# Reading a nanobody interface on formate dehydrogenase

The nanobody studied here covers a mostly helical surface of formate dehydrogenase from Salinicola, where nonpolar side chains lie among polar ones. The target sequence may represent just one domain of the enzyme. All structures and binding outcomes below come from computation, and none has been measured.

Target sequence: MNDSGHGGPTTPLIKMVNQISANNLHHGDDAQAADLVAAHLKKFWARSMKRQIIDYAGTDGGELSPVSRLAIARLKTMSSTVKDWEETSDAG

Starting nanobody: QVQLVESGGGVVQTGDSLMLSCTVSGHLSRFAVLGWFRQTPRKQREFVAAIFIADGITIYGNSVKGRFTVSRDNAKNMVYLRMNSLKPEDTAVYFCAVAKKGSPYPTGPSDYDYWGQGTQVTVSS

Backbone model:
Amino acid sequence: MNDSGHGGPTTPLIKMVNQISANNLHHGDDAQAADLVAAHLKKFWARSMKRQIIDYAGTDGGELSPVSRLAIARLKTMSSTVKDWEETSDAG
Amino acid sequence: QVQLVESGGGVVQTGDSLMLSCTVSGHLSRFAVLGWFRQTPRKQREFVAAIFIADGITIYGNSVKGRFTVSRDNAKNMVYLRMNSLKPEDTAVYFCAVAKKGSPYPTGPSDYDYWGQGTQVTVSS
Repeated sequence: MNDSGHGGPTTPLIKMVNQISANNLHHGDDAQAADLVAAHLKKFWARSMKRQIIDYAGTDGGELSPVSRLAIARLKTMSSTVKDWEETSDAG
Repeated sequence: QVQLVESGGGVVQTGDSLMLSCTVSGHLSRFAVLGWFRQTPRKQREFVAAIFIADGITIYGNSVKGRFTVSRDNAKNMVYLRMNSLKPEDTAVYFCAVAKKGSPYPTGPSDYDYWGQGTQVTVSS
């Protein structure tokens, strides 16, 4: 897509996650860094921010660092939540 | 009331290492993030580093990345700033601050609710 229109709202999110990932690589393993970043995004980013960055990773993702791509893939899995928890709605 | 006490400041030489501590009254887990800032006379407070208390995720300012490391000890209600390869430009009063809510990227002083009184770090040639 060549759309650079108004809203380029995902660009700040890409920069934020890339910076968070880069700041937390100093302990080596990309998979461990990605897990930490994913858990962090889940906890501290608004639902709309998480949705936007997941959508970006699924369509282009080209500006995401390798650790950021891994983290967002993990975040997507965590956000899908195991369906068993959704079936506990009758417990309420 | 929240109290923050910085310690570990002093005079060191270029190239030295120094570790600052921030002791937080009560349980550190009450806060989402602890940040370190520094200030020289007549300048605004500059973001140095932050750590999210629950998950240990860290953020560093560009001028200190690769040289400084922030860590926490939740059991002792302390956060540390390890400063390596110190330069005269690192001379400043260093402050710790905490916020109850985590901003997605808390690098501004306005992101923080409570502040310590600061500790002086002086790096000489």

Residues are numbered sequentially along each chain, not by an antibody scheme. At the start, the binder's CDR2 loop meets target N24, L36, H40 and F44, while framework residue Y60 rests against target N23. CDR3 reaches target Q19, I20, W45 and M49. Each mutant makes one change to the baseline, the best design so far, and is compared with it.

## 1. Position 105, Y to D

Changing Y to D at position 105 is predicted to weaken binding. In the baseline, this CDR3 tyrosine hydrogen bonds to target Q19 and lies against Q19 and I20. With aspartate, the complex cannot be placed reliably. A short, charged side chain is probably a poor substitute for a ring covering nonpolar surface, and the starting design stays.

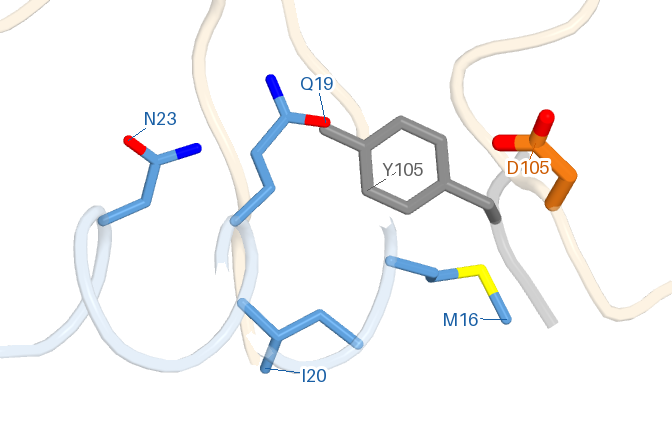
Y to D at position 105, with the old side chain in gray, the new one in orange, and target M16, Q19, I20 and N23 in blue. Each close-up shows one of several predicted models, with close polar atoms joined by dashes; the text follows the consensus of the predictions, so the two can differ.

## 2. Position 104, P to M

With P to M at position 104, predicted affinity decreases. The CDR3 proline nestles against target W45 and M49, whereas the mutant has no dependable binding geometry. Methionine is also nonpolar, so its extra length may be the difficulty. Proline is retained.

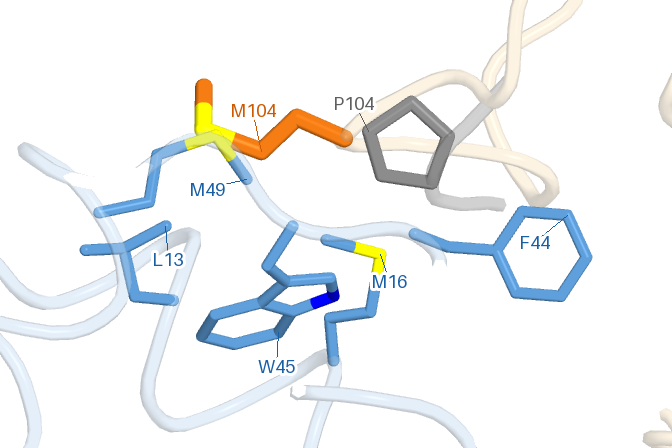
P to M at position 104, with target L13, M16, F44, W45 and M49.

## 3. Position 56, G to S

G to S at position 56 leaves predicted affinity about the same. The CDR2 glycine only grazes target N24, and serine brushes N24 and H27. Such glancing contact seems to contribute little, and the baseline keeps glycine.

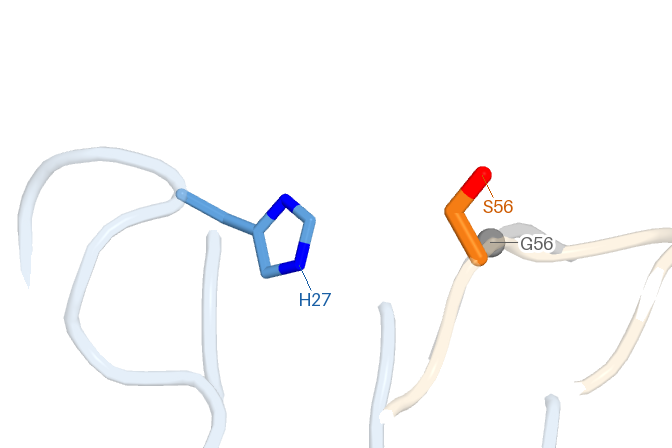
G to S at position 56, with target H27.

## 4. Position 104, P to T

P to T at position 104 is disfavored by the calculation. Proline's contact with target W45 and M49 gives way to an uncertain arrangement of the complex. Threonine branches next to the backbone and carries a hydroxyl, either of which could suit this nonpolar spot poorly. The change is dropped.

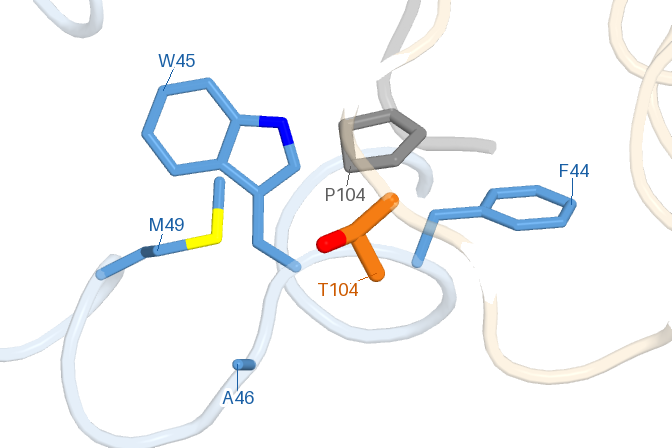
P to T at position 104, with target F44, W45, A46 and M49.

## 5. Position 54, A to R

After A to R at position 54, the modelled interaction is essentially unchanged. This CDR2 alanine lies just within reach of target K43, and arginine brings a second positive charge near that lysine. Both side chains are flexible, which may soften the repulsion. Alanine stays.

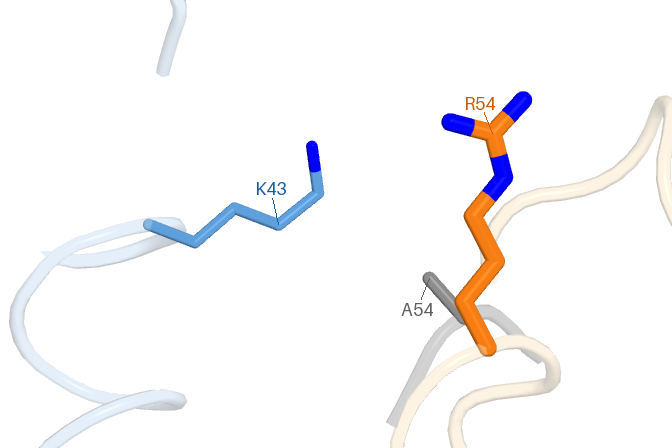
A to R at position 54, with target K43.

## 6. Position 102, G to M

G to M at position 102 is expected to reduce affinity. The CDR3 glycine makes only faint contact with target F44, and the mutant yields no trustworthy complex. That faint contact does not explain the loss, so the baseline continues with the cause unresolved.

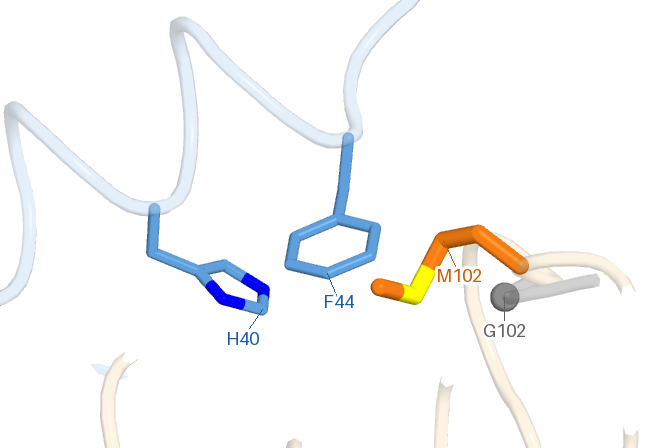
G to M at position 102, overlaid on the baseline's pose, with target H40 and F44.

## 7. Position 52, F to T

The modelled interaction gets weaker with F to T at position 52. The CDR2 phenylalanine sits against the rings of target H40 and F44, but the threonine mutant has no well-defined placement. Threonine likely lacks the reach and flat face to cover those rings, and it is not kept.

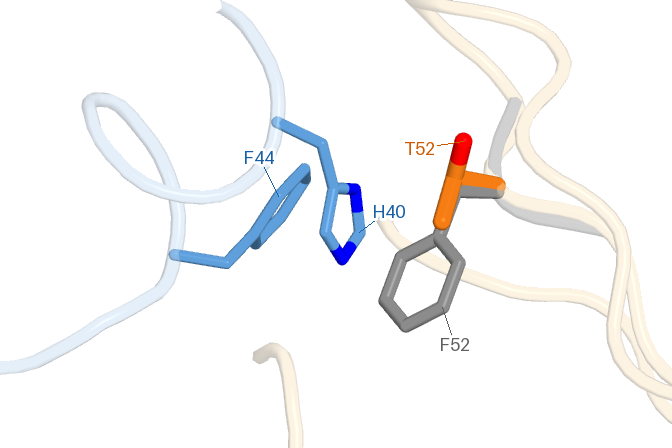
F to T at position 52, overlaid on the baseline's pose, with target H40 and F44.

## 8. Position 101, K to R

K to R at position 101 makes no real difference to predicted binding. Neither side chain holds a steady contact with the target from this CDR3 position, and the positive charge is preserved. The baseline keeps lysine.

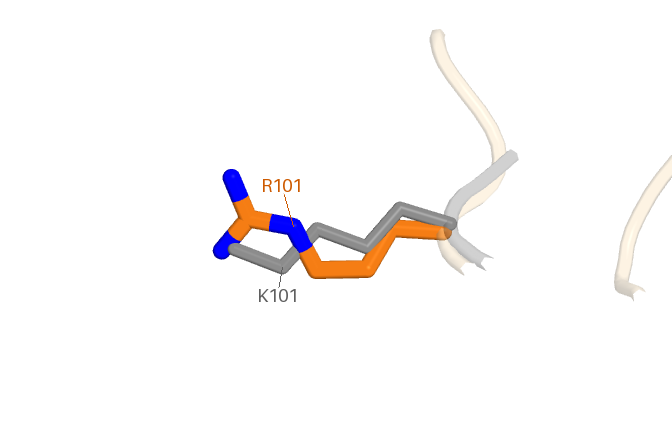
K to R at position 101, with no target residue near enough to show.

## 9. Position 57, I to H

For I to H at position 57, predicted affinity decreases. The CDR2 isoleucine fits against target N24, L36 and H40, while histidine leaves the binding mode uncertain. A flat, polar ring plausibly matches this site less well than a branched hydrocarbon. Isoleucine remains.

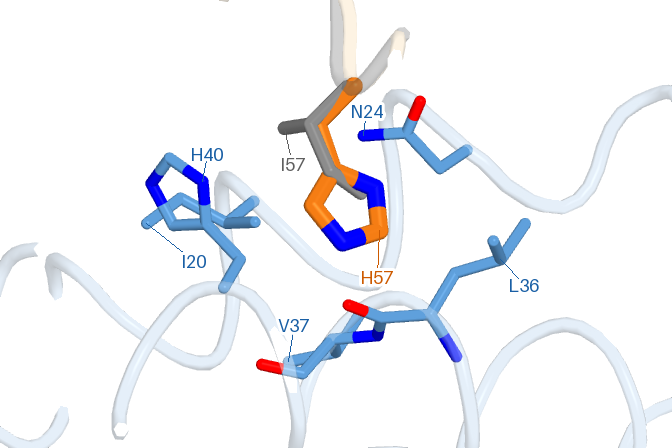
I to H at position 57, overlaid on the baseline's pose, with target I20, N24, L36, V37 and H40.

## 10. Position 52, F to Y

F to Y at position 52 is predicted to strengthen binding greatly. Tyrosine keeps phenylalanine's contacts with target H40 and F44, and no hydrogen bond is evident for its added hydroxyl. The gains appear elsewhere: binder I59 now meets target M16, and binder Y105 reaches L13 and M49.

This suggests that the nanobody settles differently on the surface, although the local contacts do not show why. The mutant becomes the baseline.

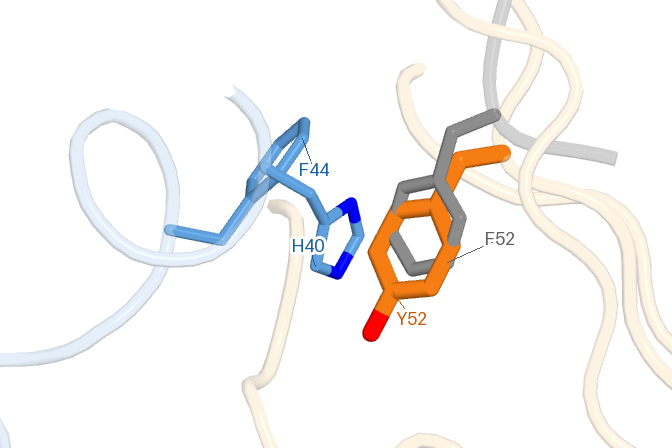
F to Y at position 52, with target H40 and F44.

## 11. Position 104, P to A

P to A at position 104 is expected to enhance affinity. Alanine preserves the contact with target W45 and M49 and adds a backbone-to-backbone hydrogen bond with F44. Proline has no amide hydrogen to donate, so replacing it with a small residue may allow this bond without crowding the site.

Binder T58 loses its hydrogen bonds to target N24, but the balance is favorable, and A104 joins Y52 in the baseline.

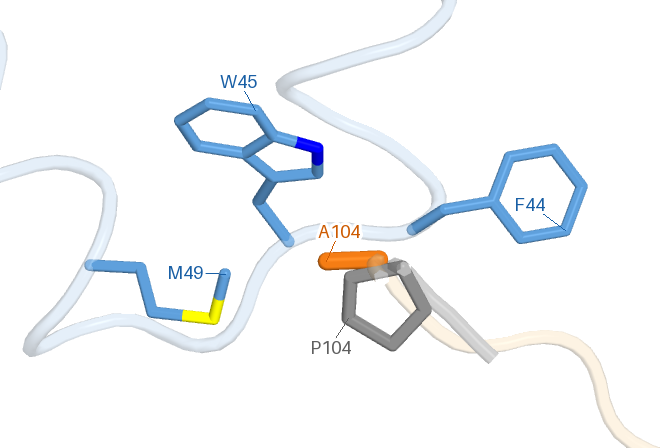
P to A at position 104, with target F44, W45 and M49.

## 12. Position 52, Y to R

With Y to R at position 52, the modelled interaction gets much weaker. Tyrosine lies against target H40 and F44, whereas arginine gives no reliable complex. Together with threonine, this suggests that the site needs an aromatic ring, which a long, charged chain cannot replace. Y52 stays.

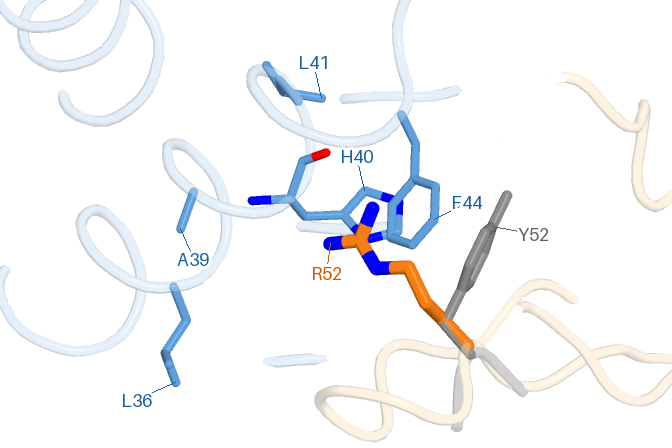
Y to R at position 52, overlaid on the baseline's pose, with target L36, A39, H40, L41 and F44.

## 13. Position 104, A to L

A to L at position 104 is strongly disfavored by the calculation. Alanine touches target W45 and M49 while bonding to the F44 backbone, and with leucine the placement becomes doubtful. As with methionine and threonine, the side chain is probably too bulky for such a close approach. Alanine is retained.

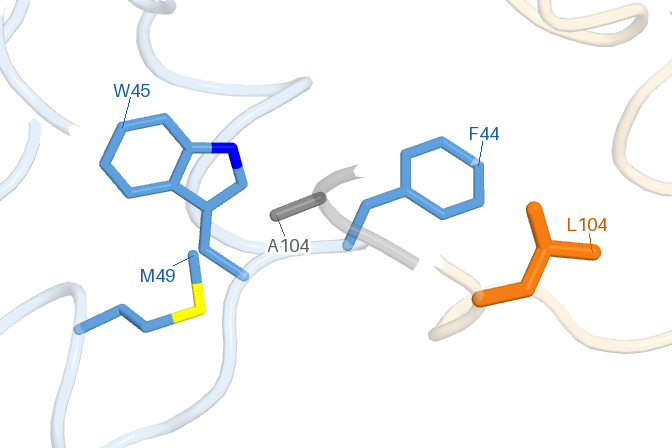
A to L at position 104, overlaid on the baseline's pose, with target F44, W45 and M49.

## 14. Position 105, Y to F

With Y to F at position 105, predicted affinity increases. By this stage the tyrosine no longer hydrogen bonds to target Q19 and instead lies among L13, M16 and M49. Phenylalanine keeps these neighbors and adds P12.

All are nonpolar, so removing the hydroxyl likely avoids burying an unpaired polar group, a reading that also fits the aspartate result. F105 is carried forward.

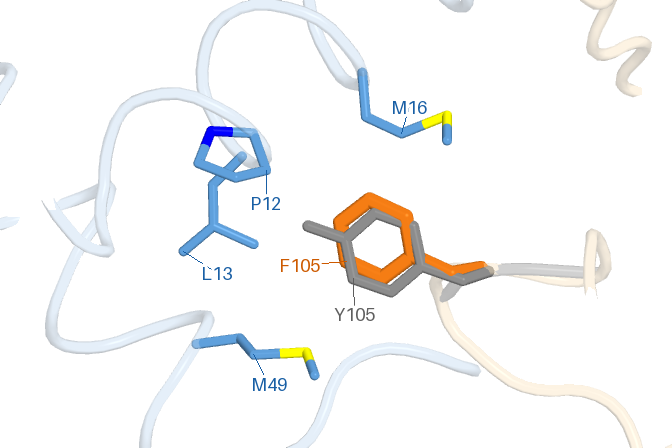
Y to F at position 105, with target P12, L13, M16 and M49.

## 15. Position 59, I to V

The calculation is indifferent to I to V at position 59. Both CDR2 side chains rest against target M16, so isoleucine's extra carbon appears dispensable. With nothing gained, the baseline keeps isoleucine.

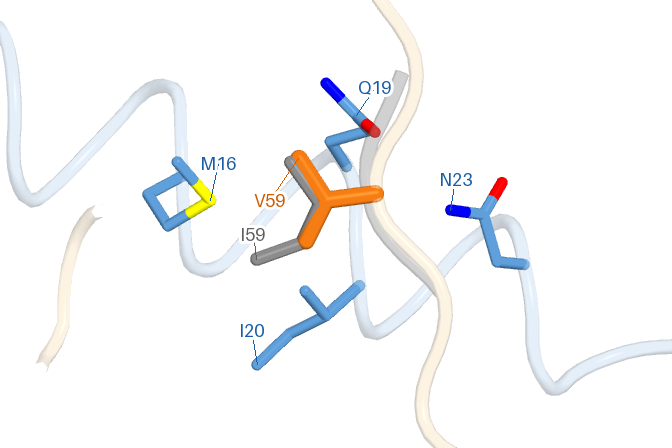
I to V at position 59, with target M16, Q19, I20 and N23.

## 16. Position 57, I to F

I to F at position 57 is predicted to weaken binding sharply. Isoleucine now contacts target I20, L36 and H40, and phenylalanine touches these plus N24 and V37. More contact need not mean a better fit: as with histidine, a rigid ring may be the wrong shape for the space between these helices. The change is discarded.

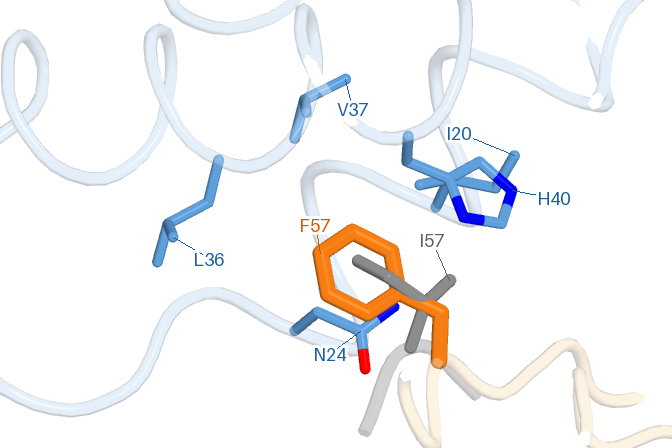
I to F at position 57, with target I20, N24, L36, V37 and H40.

## 17. Position 109, P to E

Predicted affinity holds roughly steady with P to E at position 109. Neither residue makes lasting contact with the target from this part of CDR3, so the new charge has no apparent partner there. Proline stays.

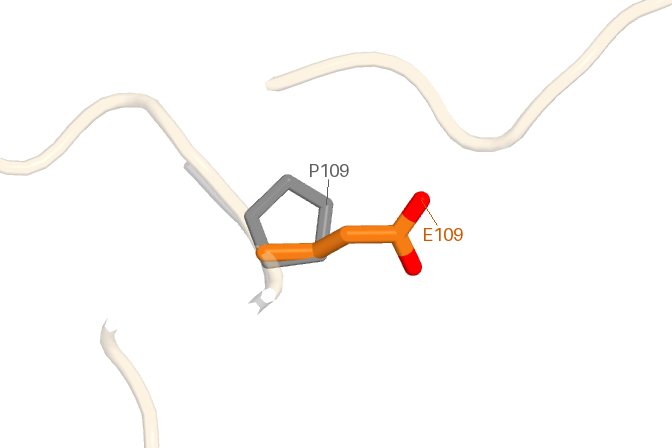
P to E at position 109, with no target residue near enough to show.

## 18. Position 102, G to E

G to E at position 102 has little effect on the modelled interaction. Where glycine skims target F44, glutamate lies against K43 and F44 and forms a salt bridge with K43. The cost of shedding water and losing flexibility may offset that pairing.

Because glutamate is tolerated, size alone is unlikely to explain the methionine result, although the baselines differ. Glycine is kept.

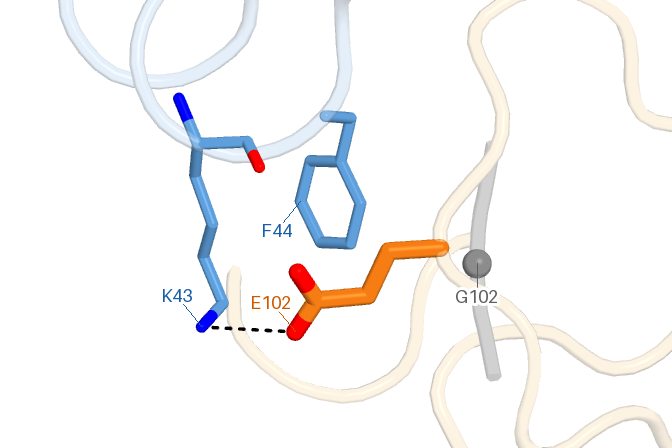
G to E at position 102, with target K43 and F44.

## 19. Position 54, A to S

A to S at position 54 leaves predicted binding much as it was. Alanine has no steady target contact in this baseline, while serine hydrogen bonds to target K43. That bond may simply replace one with water, and the change is not adopted.

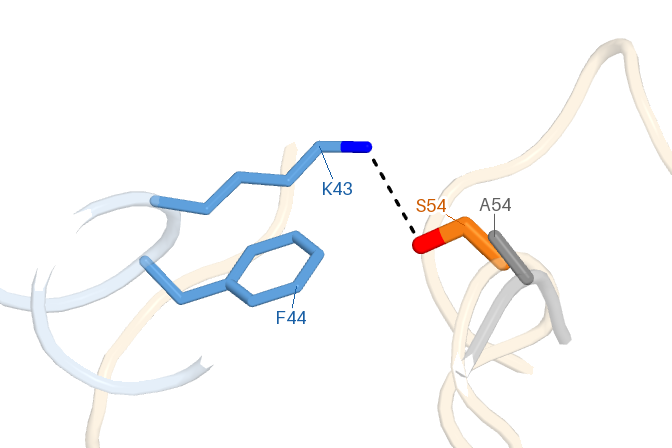
A to S at position 54, with target K43 and F44.

## The resulting design

The best design overall is mutant 14, which carries F to Y at position 52, P to A at position 104 and Y to F at position 105. It is predicted to bind far more strongly than the starting nanobody, and its interface is modelled with confidence.

Final nanobody: QVQLVESGGGVVQTGDSLMLSCTVSGHLSRFAVLGWFRQTPRKQREFVAAIYIADGITIYGNSVKGRFTVSRDNAKNMVYLRMNSLKPEDTAVYFCAVAKKGSAFPTGPSDYDYWGQGTQVTVSS

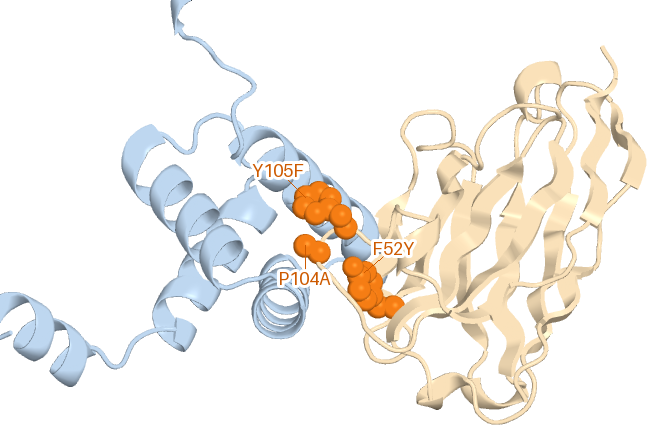
The whole final complex, with the target in pale blue, the binder in pale orange and the side chains that differ from the start as orange spheres.

## What this target wants from a binder

The predictions favor a closely fitted, largely nonpolar interface carried by binder positions 52, 57, 104 and 105. Position 52 prefers an aromatic ring against target H40 and F44, with tyrosine the best tried. Position 57 prefers isoleucine against I20, L36 and H40. Position 104 suits a small alanine, which fits beside W45 and M49 and bonds to the F44 backbone. Position 105 suits phenylalanine among P12, L13, M16 and M49.

Around these, isoleucine or valine at position 59 covers target M16. Binder D55 hydrogen bonds to target H40, and T58 and Y60 make backbone hydrogen bonds with N23 and Q19 respectively, though these three positions are untested.

The calculations disfavor threonine or arginine at 52, rings at 57, methionine at 102, bulkier side chains at 104 and aspartate at 105. Added polar bonds to target K43 bring no predicted gain, nor do the changes tried at 56, 101 and 109. Above all, the predictions favor side chains whose size and shape match the target's nonpolar and aromatic surface.